User: The target is a DUF6894 domain-containing protein from Methylobacterium.

Target sequence: MPRYYFDVQNGDMVCDDRGTECPDLNGVKRHMKELIASLIWNTIQSHRDQLVCRILVRDQNGNVIYMSAVSYNGAWVDFSTRAA

Starting binder sequence: SPREEVDEMMKKFIASLLDELEEAIEKGEPIPSPEEVERRVRKVIEEIKRQFPDNPEVAEFLDDIKSEMIKLLIAIAAAFAMAQAEAAAAKNH

Modelled complex:
Amino acid sequence: MPRYYFDVQNGDMVCDDRGTECPDLNGVKRHMKELIASLIWNTIQSHRDQLVCRILVRDQNGNVIYMSAVSYNGAWVDFSTRAA
Amino acid sequence: SPREEVDEMMKKFIASLLDELEEAIEKGEPIPSPEEVERRVRKVIEEIKRQFPDNPEVAEFLDDIKSEMIKLLIAIAAAFAMAQAEAAAAKNH
């Protein structure tokens, strides 16, 4: 089963060293949504009033195959952006 | 633990909302209004409180974060509504 790595940039980049096995792109999108939901929940719990982050999905060869960005109180929100 | 269960319920609620927002953009369906978002947040908080009736710390925690949760999720839904409107405007010039 292919493994994908979900790097999170919120100021500094935090690289995903463990990765997650996903059977296909729908699996990748599902995991991305769970990750974004966790980031939002952490923001709420911390009484923070803003969340600005970018998530880059890398395959096993290190290629960025998918990207998403989250911003509120900012210019835009984008949960589905791809790069090849 | 009760706190871990609350965390998972909240993450699931938020993920479900994000799924709905993404689907609405894709299919051109209405984004939930601020009032509907608030109603859903209040409902999920009351549902969680009912699952832990003998744990006042859970109720206290949920009441503490309720305002921030409503505010943030309304802002997120509004961002999706703005993106949807911008896409429609670009089509029409």
């Amino acid at each position: 089963m292919p493994r994908y790595y979900f790097d999170v940039q919120n100021g500094d980049m935090v690289c995903d060293d463990r990765g997650t096995e996903c059977p296909d792109l729908n699996g990748v999108k599902r995991h991305m949504k769970e990750l974004i939901a966790s980031l939002i929940w952490n923001t709420i719990q911390s009484h923070r009033d803003q969340l600005v982050c970018r998530i880059l999905v890398r395959d096993q060869n290190g290629n960025v195959i998918y990207m998403s960005a989250v911003s509120y109180n900012g210019a835009w929100v984008d949960f589905s952006t791809r790069a090849a | 633990s009760p706190r871990e269960e609350v965390d998972e319920m909240m993450k699931k609620f938020i993920a479900s909302l994000l799924d709905e927002l993404e689907e609405a953009i894709e299919k051109g369906e209405p984004i939930p209004s601020p009032e509907e978002v608030e109603r859903r947040v209040r409902k999920v908080i009351e549902e969680i409180k009912r699952q832990f009736p003998d744990n006042p710390e859970v109720a206290e925690f949920l009441d503490d974060i309720k305002s921030e949760m409503i505010k943030l999720l309304i802002a997120i839904a509004a961002a999706f509504a703005m993106a949807q409107a911008e896409a429609a405007a670009a089509k029409n010039h």

All structures and binding changes here come from computer prediction, not from lab measurement.

Do L18→D and E68→Q leave the binder's predicted affinity intact?

Expert: Yes, predicted affinity is about the same, so the starting design remains the running best. In the binder's first helix, D18 gives up leucine's contacts with target I36, A37, I40 and F79. In the third helix, Q68 keeps target H47, reaches I44, and hydrogen-bonds to D49 and the R48 backbone. These gains may offset the lost hydrophobic contact.

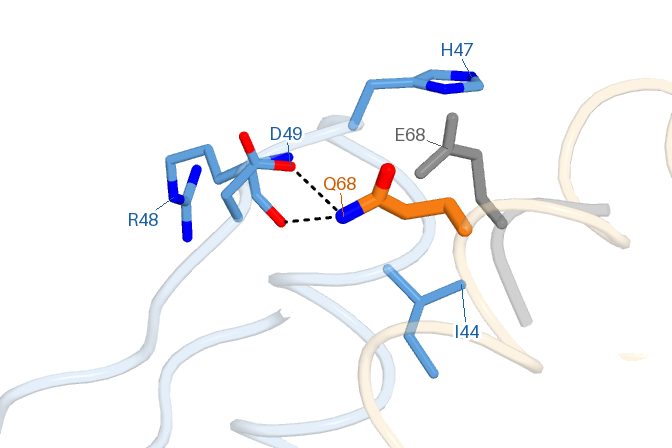
Binder E68→Q beside target I44, H47, R48 and D49, with the old side chain gray, the new one orange and target residues blue. The close-ups each come from a single predicted structure, whose polar contacts are dashed; some don't hold up in repeat predictions, and the text doesn't count them.

User: With K11→Y and I14→Y, is modelled binding tightened or loosened?

Expert: Greatly loosened, by the look of the prediction. Binder K11 lies against target S38 and W41, and I14 against A37, I40 and W41. The variant cannot be placed reliably on the target, so its contacts are unknown. Two bulky rings may crowd this patch.

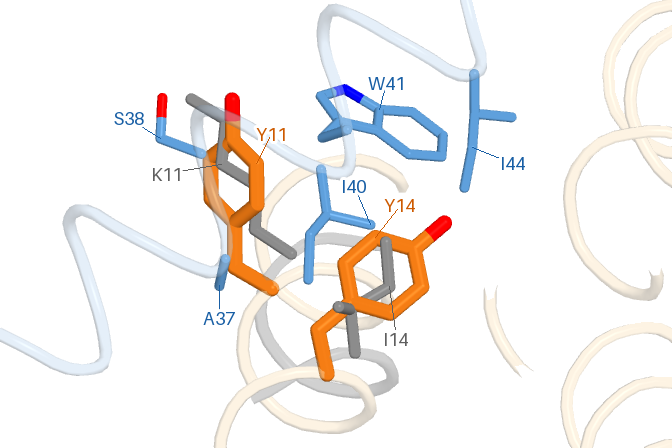
Binder I14→Y and K11→Y with target A37, S38, I40, W41 and I44.

User: Summarise the predicted binding consequence of the E22→D, E35→G variant.

Expert: Greatly enhanced binding is predicted, and this becomes the running best. Binder E22 only grazes target K33, whereas the shorter D22 rests against it and forms a salt bridge. Position 35, in the second helix, has no lasting target contact either way. The salt bridge is a plausible cause, though the glycine could contribute indirectly.

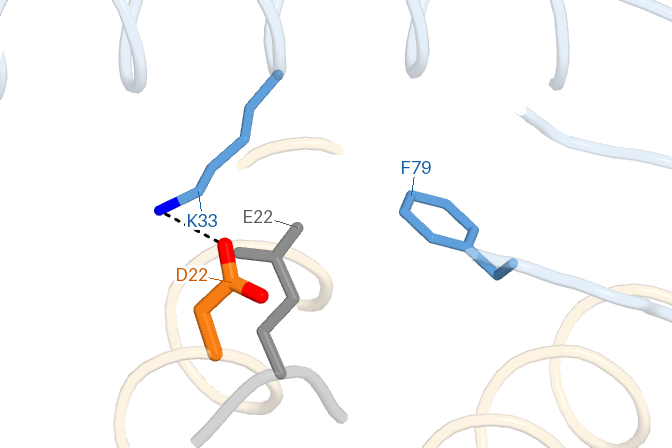
Binder E22→D with target K33 and F79.

User: Does predicted affinity survive K11→Q and E68→D?

Expert: No, it drops. Binder Q11 still touches target S38 and W41, and D68 keeps the hydrogen bond to H47, so these contacts do not explain the decline. Elsewhere, some contacts with target V77 and F79 disappear, perhaps reflecting a shifted fit.

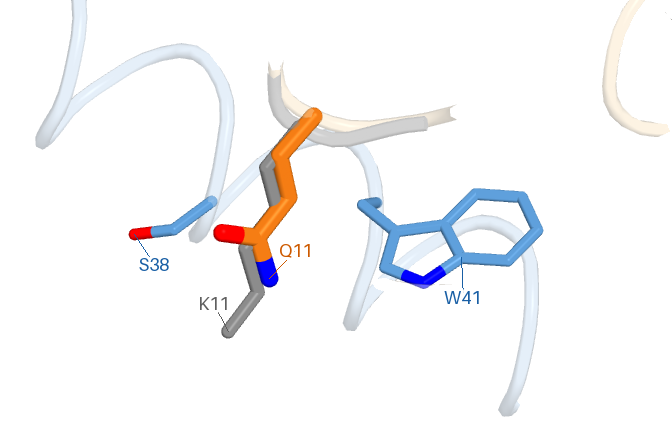
Binder K11→Q with target S38 and W41.

User: Do E68→D and A75→D tighten or loosen modelled binding?

Expert: They appear to loosen it greatly. Binder D68 again holds target H47, but D75 loses alanine's contact with target V77 and only brushes N73. The previous variant shares D68 and suffers less, suggesting that a charge is unwelcome beside this hydrophobic strand residue.

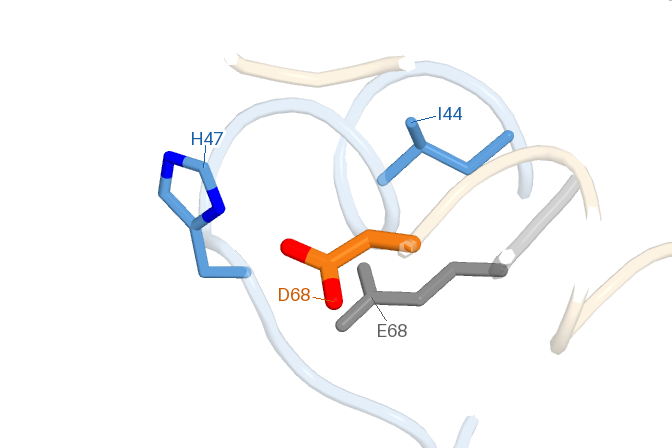
Binder E68→D with target I44 and H47.

User: What is the expected binding consequence of A15→V with D19→E?

Expert: Reduced binding is expected. Binder V15 meets target E34 more fully than alanine does, while the longer E19 touches K33 without aspartate's salt bridge. Keeping the charge does not guarantee the geometry, although either mutation could be responsible.

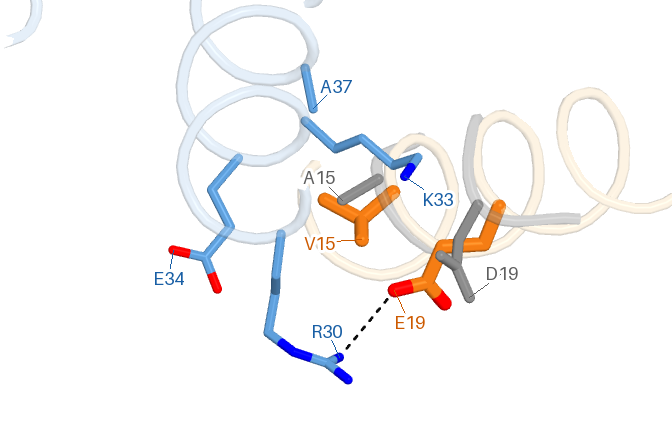
Binder A15→V and D19→E with target R30, K33, E34 and A37.

User: Is predicted affinity intact after A15→Q and L72→Y?

Expert: No, it falls. Binder Q15 gains contact with target K33 and E34 and a hydrogen bond to the R30 backbone. The binder's new Y72 keeps target I44, adds T43 and bonds to the R48 backbone, but loses leucine's contacts with target I40 and Y72. The new polar bonds may not repay that hydrophobic loss.

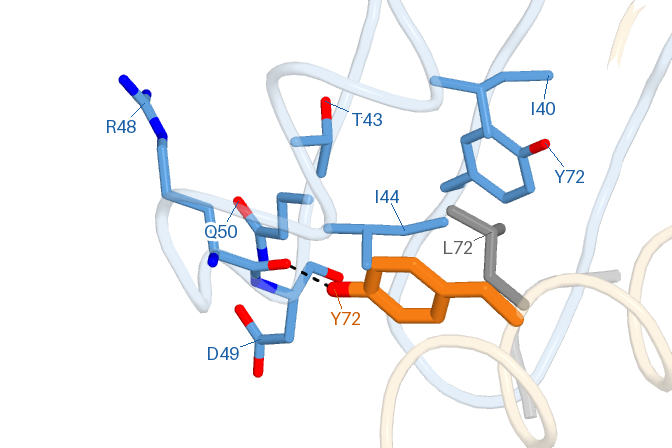
Binder L72→Y with target I40, T43, I44, R48, D49, Q50 and Y72.

User: With I76→V and A78→L, is modelled binding tighter or looser?

Expert: Seemingly neither, so the running best stands. The smaller binder V76 keeps target V77 but loses I40, and position 78 makes no sustained target contact as either residue. The contact between 76 and I40 may be dispensable.

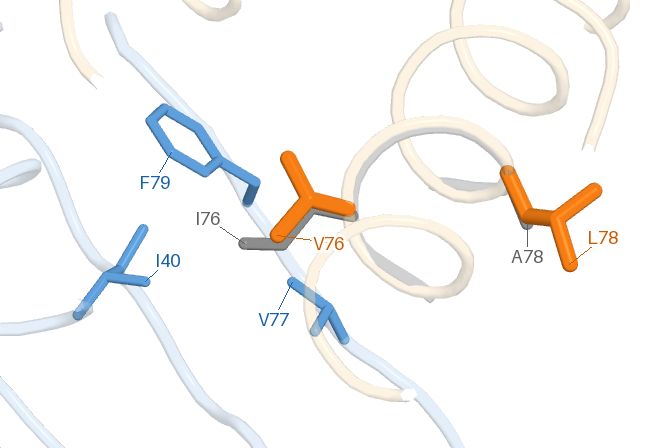
Binder I76→V and A78→L with target I40, V77 and F79.

User: Summarise the predicted effect of K11→F with F61→L.

Expert: Predicted binding is sharply reduced. Binder F11 keeps target S38 and gains E34 and A37, but leaves W41. In the third helix, L61 loses phenylalanine's hold on target W41 and Q45. The tryptophan thus loses two partners at once, a likely reason for the decline.

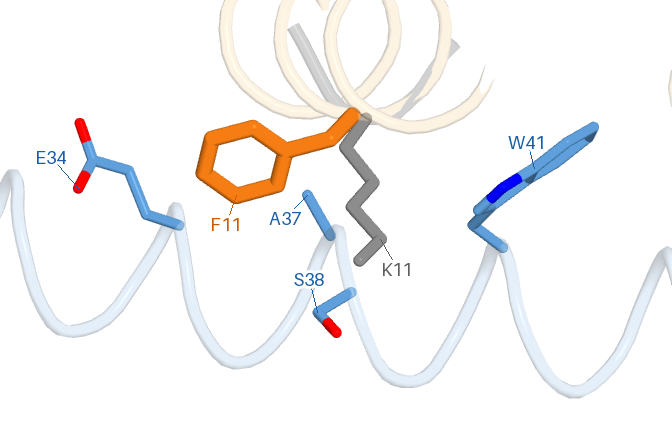
Binder K11→F with target E34, A37, S38 and W41.

User: Do R3→L and E68→Q preserve predicted affinity?

Expert: No, it drops. Binder L3 cannot make arginine's hydrogen bond to target Q45. Q68 trades its hydrogen bond to H47 for one to the R48 backbone and adds I44. Since Q68 also appears in an earlier neutral variant, suspicion falls on losing R3, though the backgrounds differ.

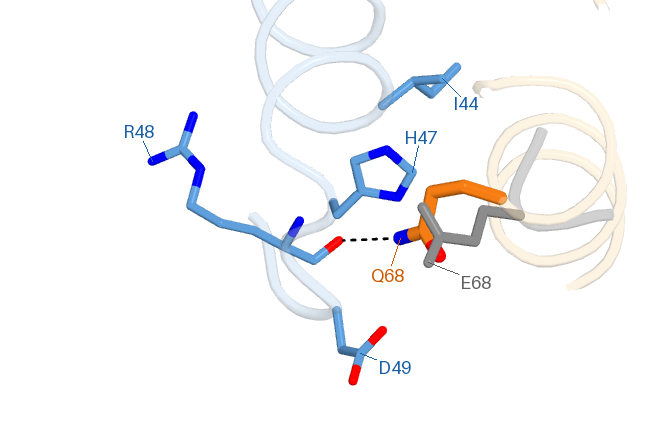
Binder E68→Q with target I44, H47, R48 and D49.

User: Is modelled binding tightened or loosened by L72→M and M82→R?

Expert: Tightened, by the look of it, making this the running best. Binder M72 keeps leucine's contacts with target I40, I44 and Y72 and adds T43, perhaps because it is more flexible. Where M82 has no stable contact, R82 lies against target W76 and hydrogen-bonds to the V77 backbone. Arginine often pairs well with aromatic rings, and either mutation could supply the gain.

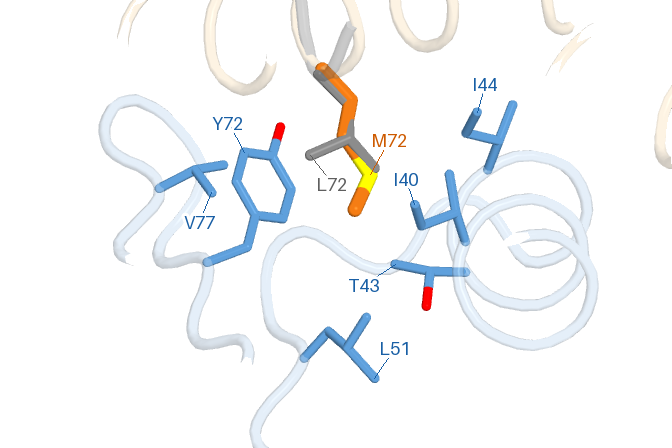
Binder L72→M with target I40, T43, I44, L51, Y72 and V77.

User: What do the predictions say about I14→T with I65→Q?

Expert: They indicate reduced binding. Binder T14 keeps target A37 and I40 but loses W41, while Q65 keeps W41 and exchanges I44 for Q45. Both mutations put polar groups into a hydrophobic patch, which probably suits isoleucine better.

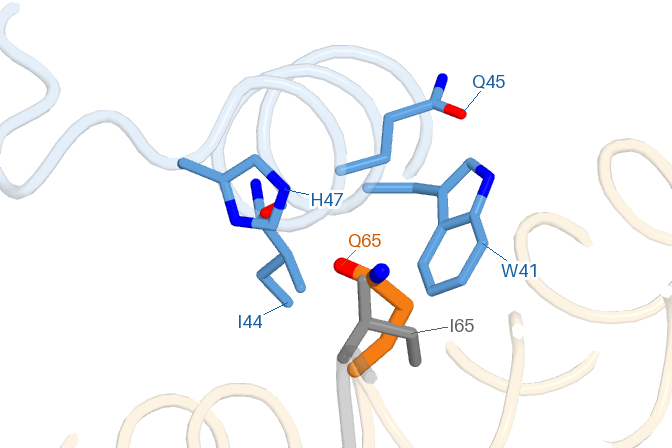
Binder I65→Q with target W41, I44, Q45 and H47.

User: Do D7→N and E68→T leave predicted affinity intact?

Expert: No, it declines. Binder N7 retains the hydrogen bond to target W41 and adds contact with it. T68 touches I44 and H47 but loses the hydrogen bond to H47. Two binder contacts with target V77 also vanish, so the cause is hard to locate.

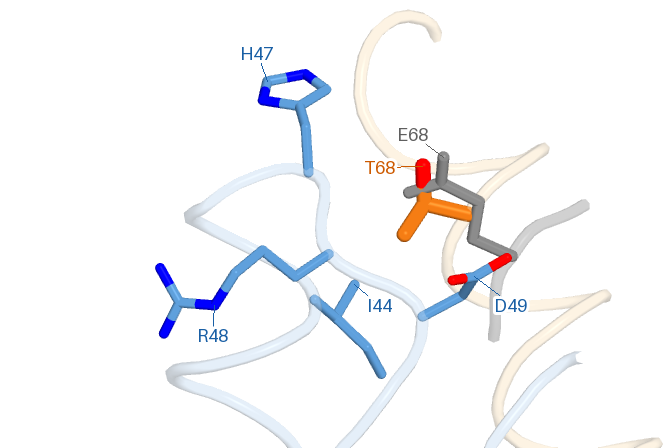
Binder E68→T with target I44, H47, R48 and D49.

User: With D7→L and A79→L, does modelled binding tighten or loosen?

Expert: It loosens greatly, and no trustworthy bound arrangement emerges. In the running best, binder D7 hydrogen-bonds to target W41 and A79 sits against V77. Leucine cannot make that bond at 7 and may be too large at 79.

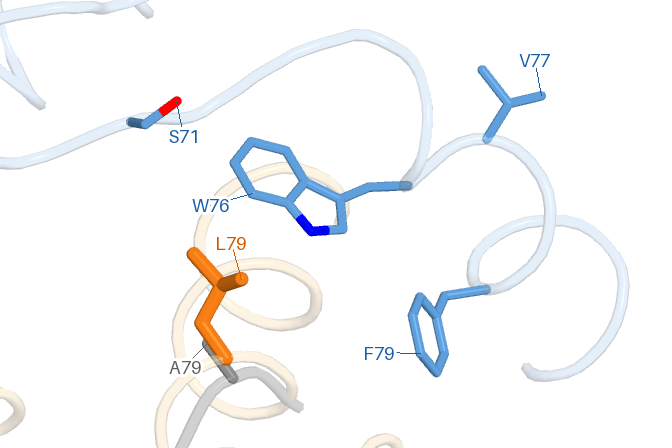
Binder A79→L with target S71, W76, V77 and F79.

User: Summarise the computed consequence of L18→M with I65→F.

Expert: Computed binding is much reduced. Binder M18 keeps target K33 and I36 but swaps A37 and F79 for I40. F65 keeps I44 and leaves W41 for Q45 and H47. Hydrogen bonds from binder D64 and K71 also go, suggesting that these side chains, though still hydrophobic, disturb the wider fit.

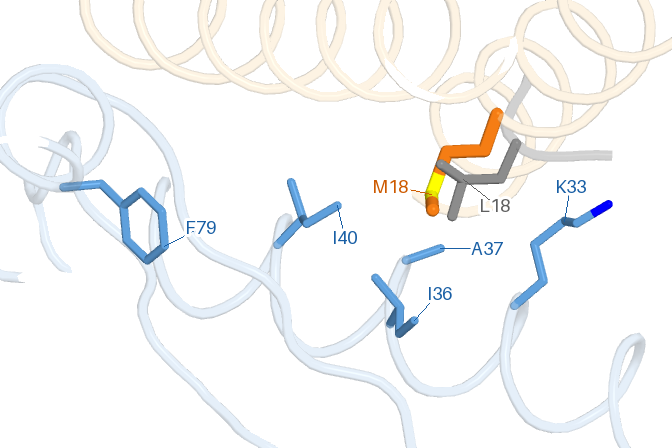
Binder L18→M with target K33, I36, A37, I40 and F79.

User: Is predicted affinity intact with D19→Q and A75→L?

Expert: It actually increases, and this becomes the running best. Binder Q19 replaces a salt bridge to target K33 with a hydrogen bond and close contact. Binder L75 extends alanine's contact with target V77 to target Y72 and A75. Fuller hydrophobic coverage would fit the poor result with aspartate here, though Q19 may share the credit.

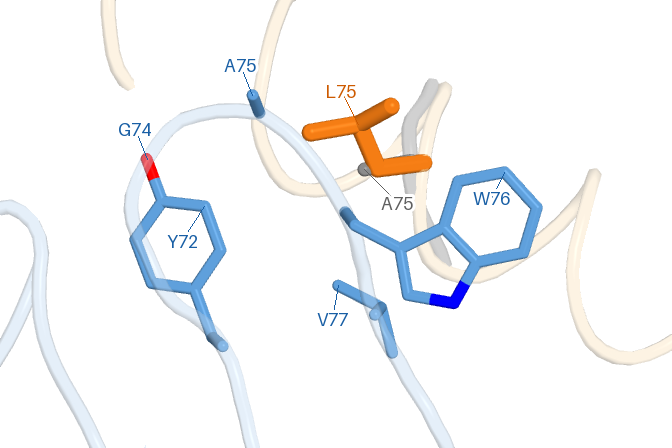
Binder A75→L with target Y72, G74, A75, W76 and V77.

User: Do D22→L and A79→V tighten or loosen modelled binding?

Expert: They seem to loosen it greatly. Binder L22 still touches target K33 but cannot form the salt bridge, and V79 adds W76 to alanine's contact with V77. The lost charge pair may matter, but both variants that enlarge position 79 fare very poorly, so crowding is also plausible.

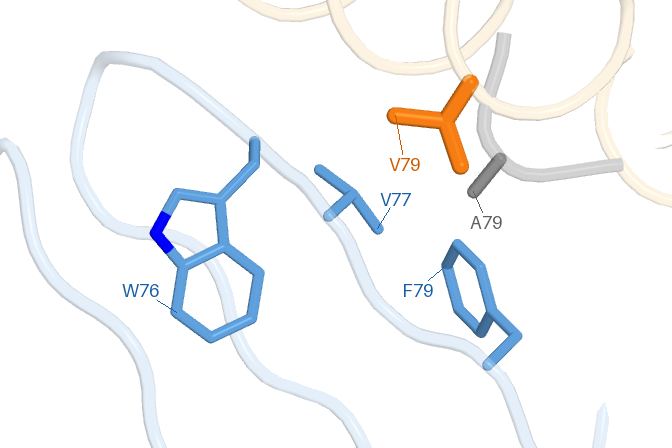
Binder A79→V with target W76, V77 and F79.

User: What is the predicted binding consequence of E68→Y with R82→K?

Expert: Predicted binding is reduced. Binder E68 only skims the target in the running best, whereas Y68 contacts target I44, H47 and Y72 and hydrogen-bonds to Y72 and the R48 backbone. K82, however, loses arginine's bond to the V77 backbone and scarcely reaches W76. That loss may outweigh the gains, unless the tyrosine itself is costly.

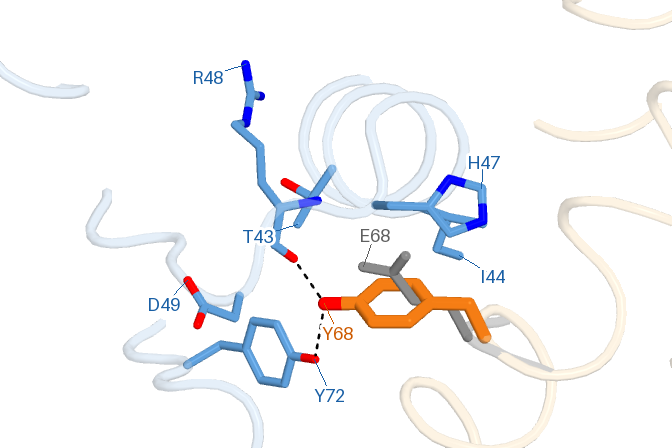
Binder E68→Y with target T43, I44, H47, R48, D49 and Y72.

User: Which design is best overall?

Expert: The one carrying E22→D, E35→G, L72→M, M82→R, D19→Q and A75→L. It is predicted to bind far better than the start, with a confidently modelled interface.

Final binder sequence: SPREEVDEMMKKFIASLLQELDEAIEKGEPIPSPGEVERRVRKVIEEIKRQFPDNPEVAEFLDDIKSEMIKMLILIAAAFARAQAEAAAAKNH

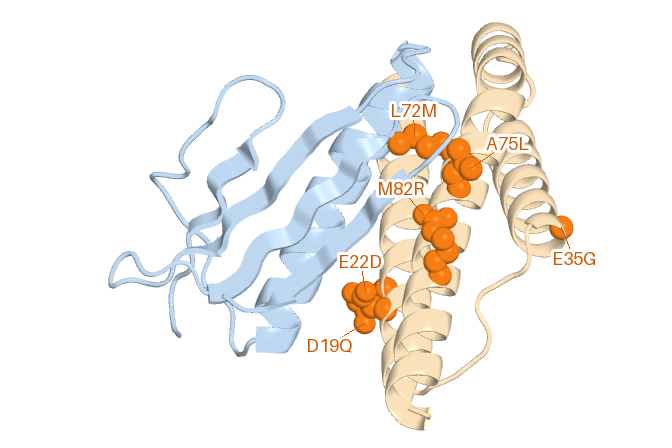
The final complex, with the target pale blue, the binder pale orange and side chains that differ from the start as orange spheres.

User: What does this target want from a binder?

Expert: The predictions favor hydrophobic cover for target I40, W41 and I44, supplied by binder M10, I14, F61, I65, M69 and M72. Along the target's Y72 to V77 stretch, they favor leucine at binder 75, a small alanine at 79 and arginine at 82. Around this core, they favor D22 and Q19 facing target K33, D7 and K11 at W41, and R3 at Q45.

Variants fare worse with aromatic rings at binder 11, 14, 65 or 72, polar residues at 14 and 65, aspartate at 75, or larger residues at 79. Extra contacts at 15 or 68 bring no net predicted gain. Because every mutation comes paired with another, these preferences remain inferences.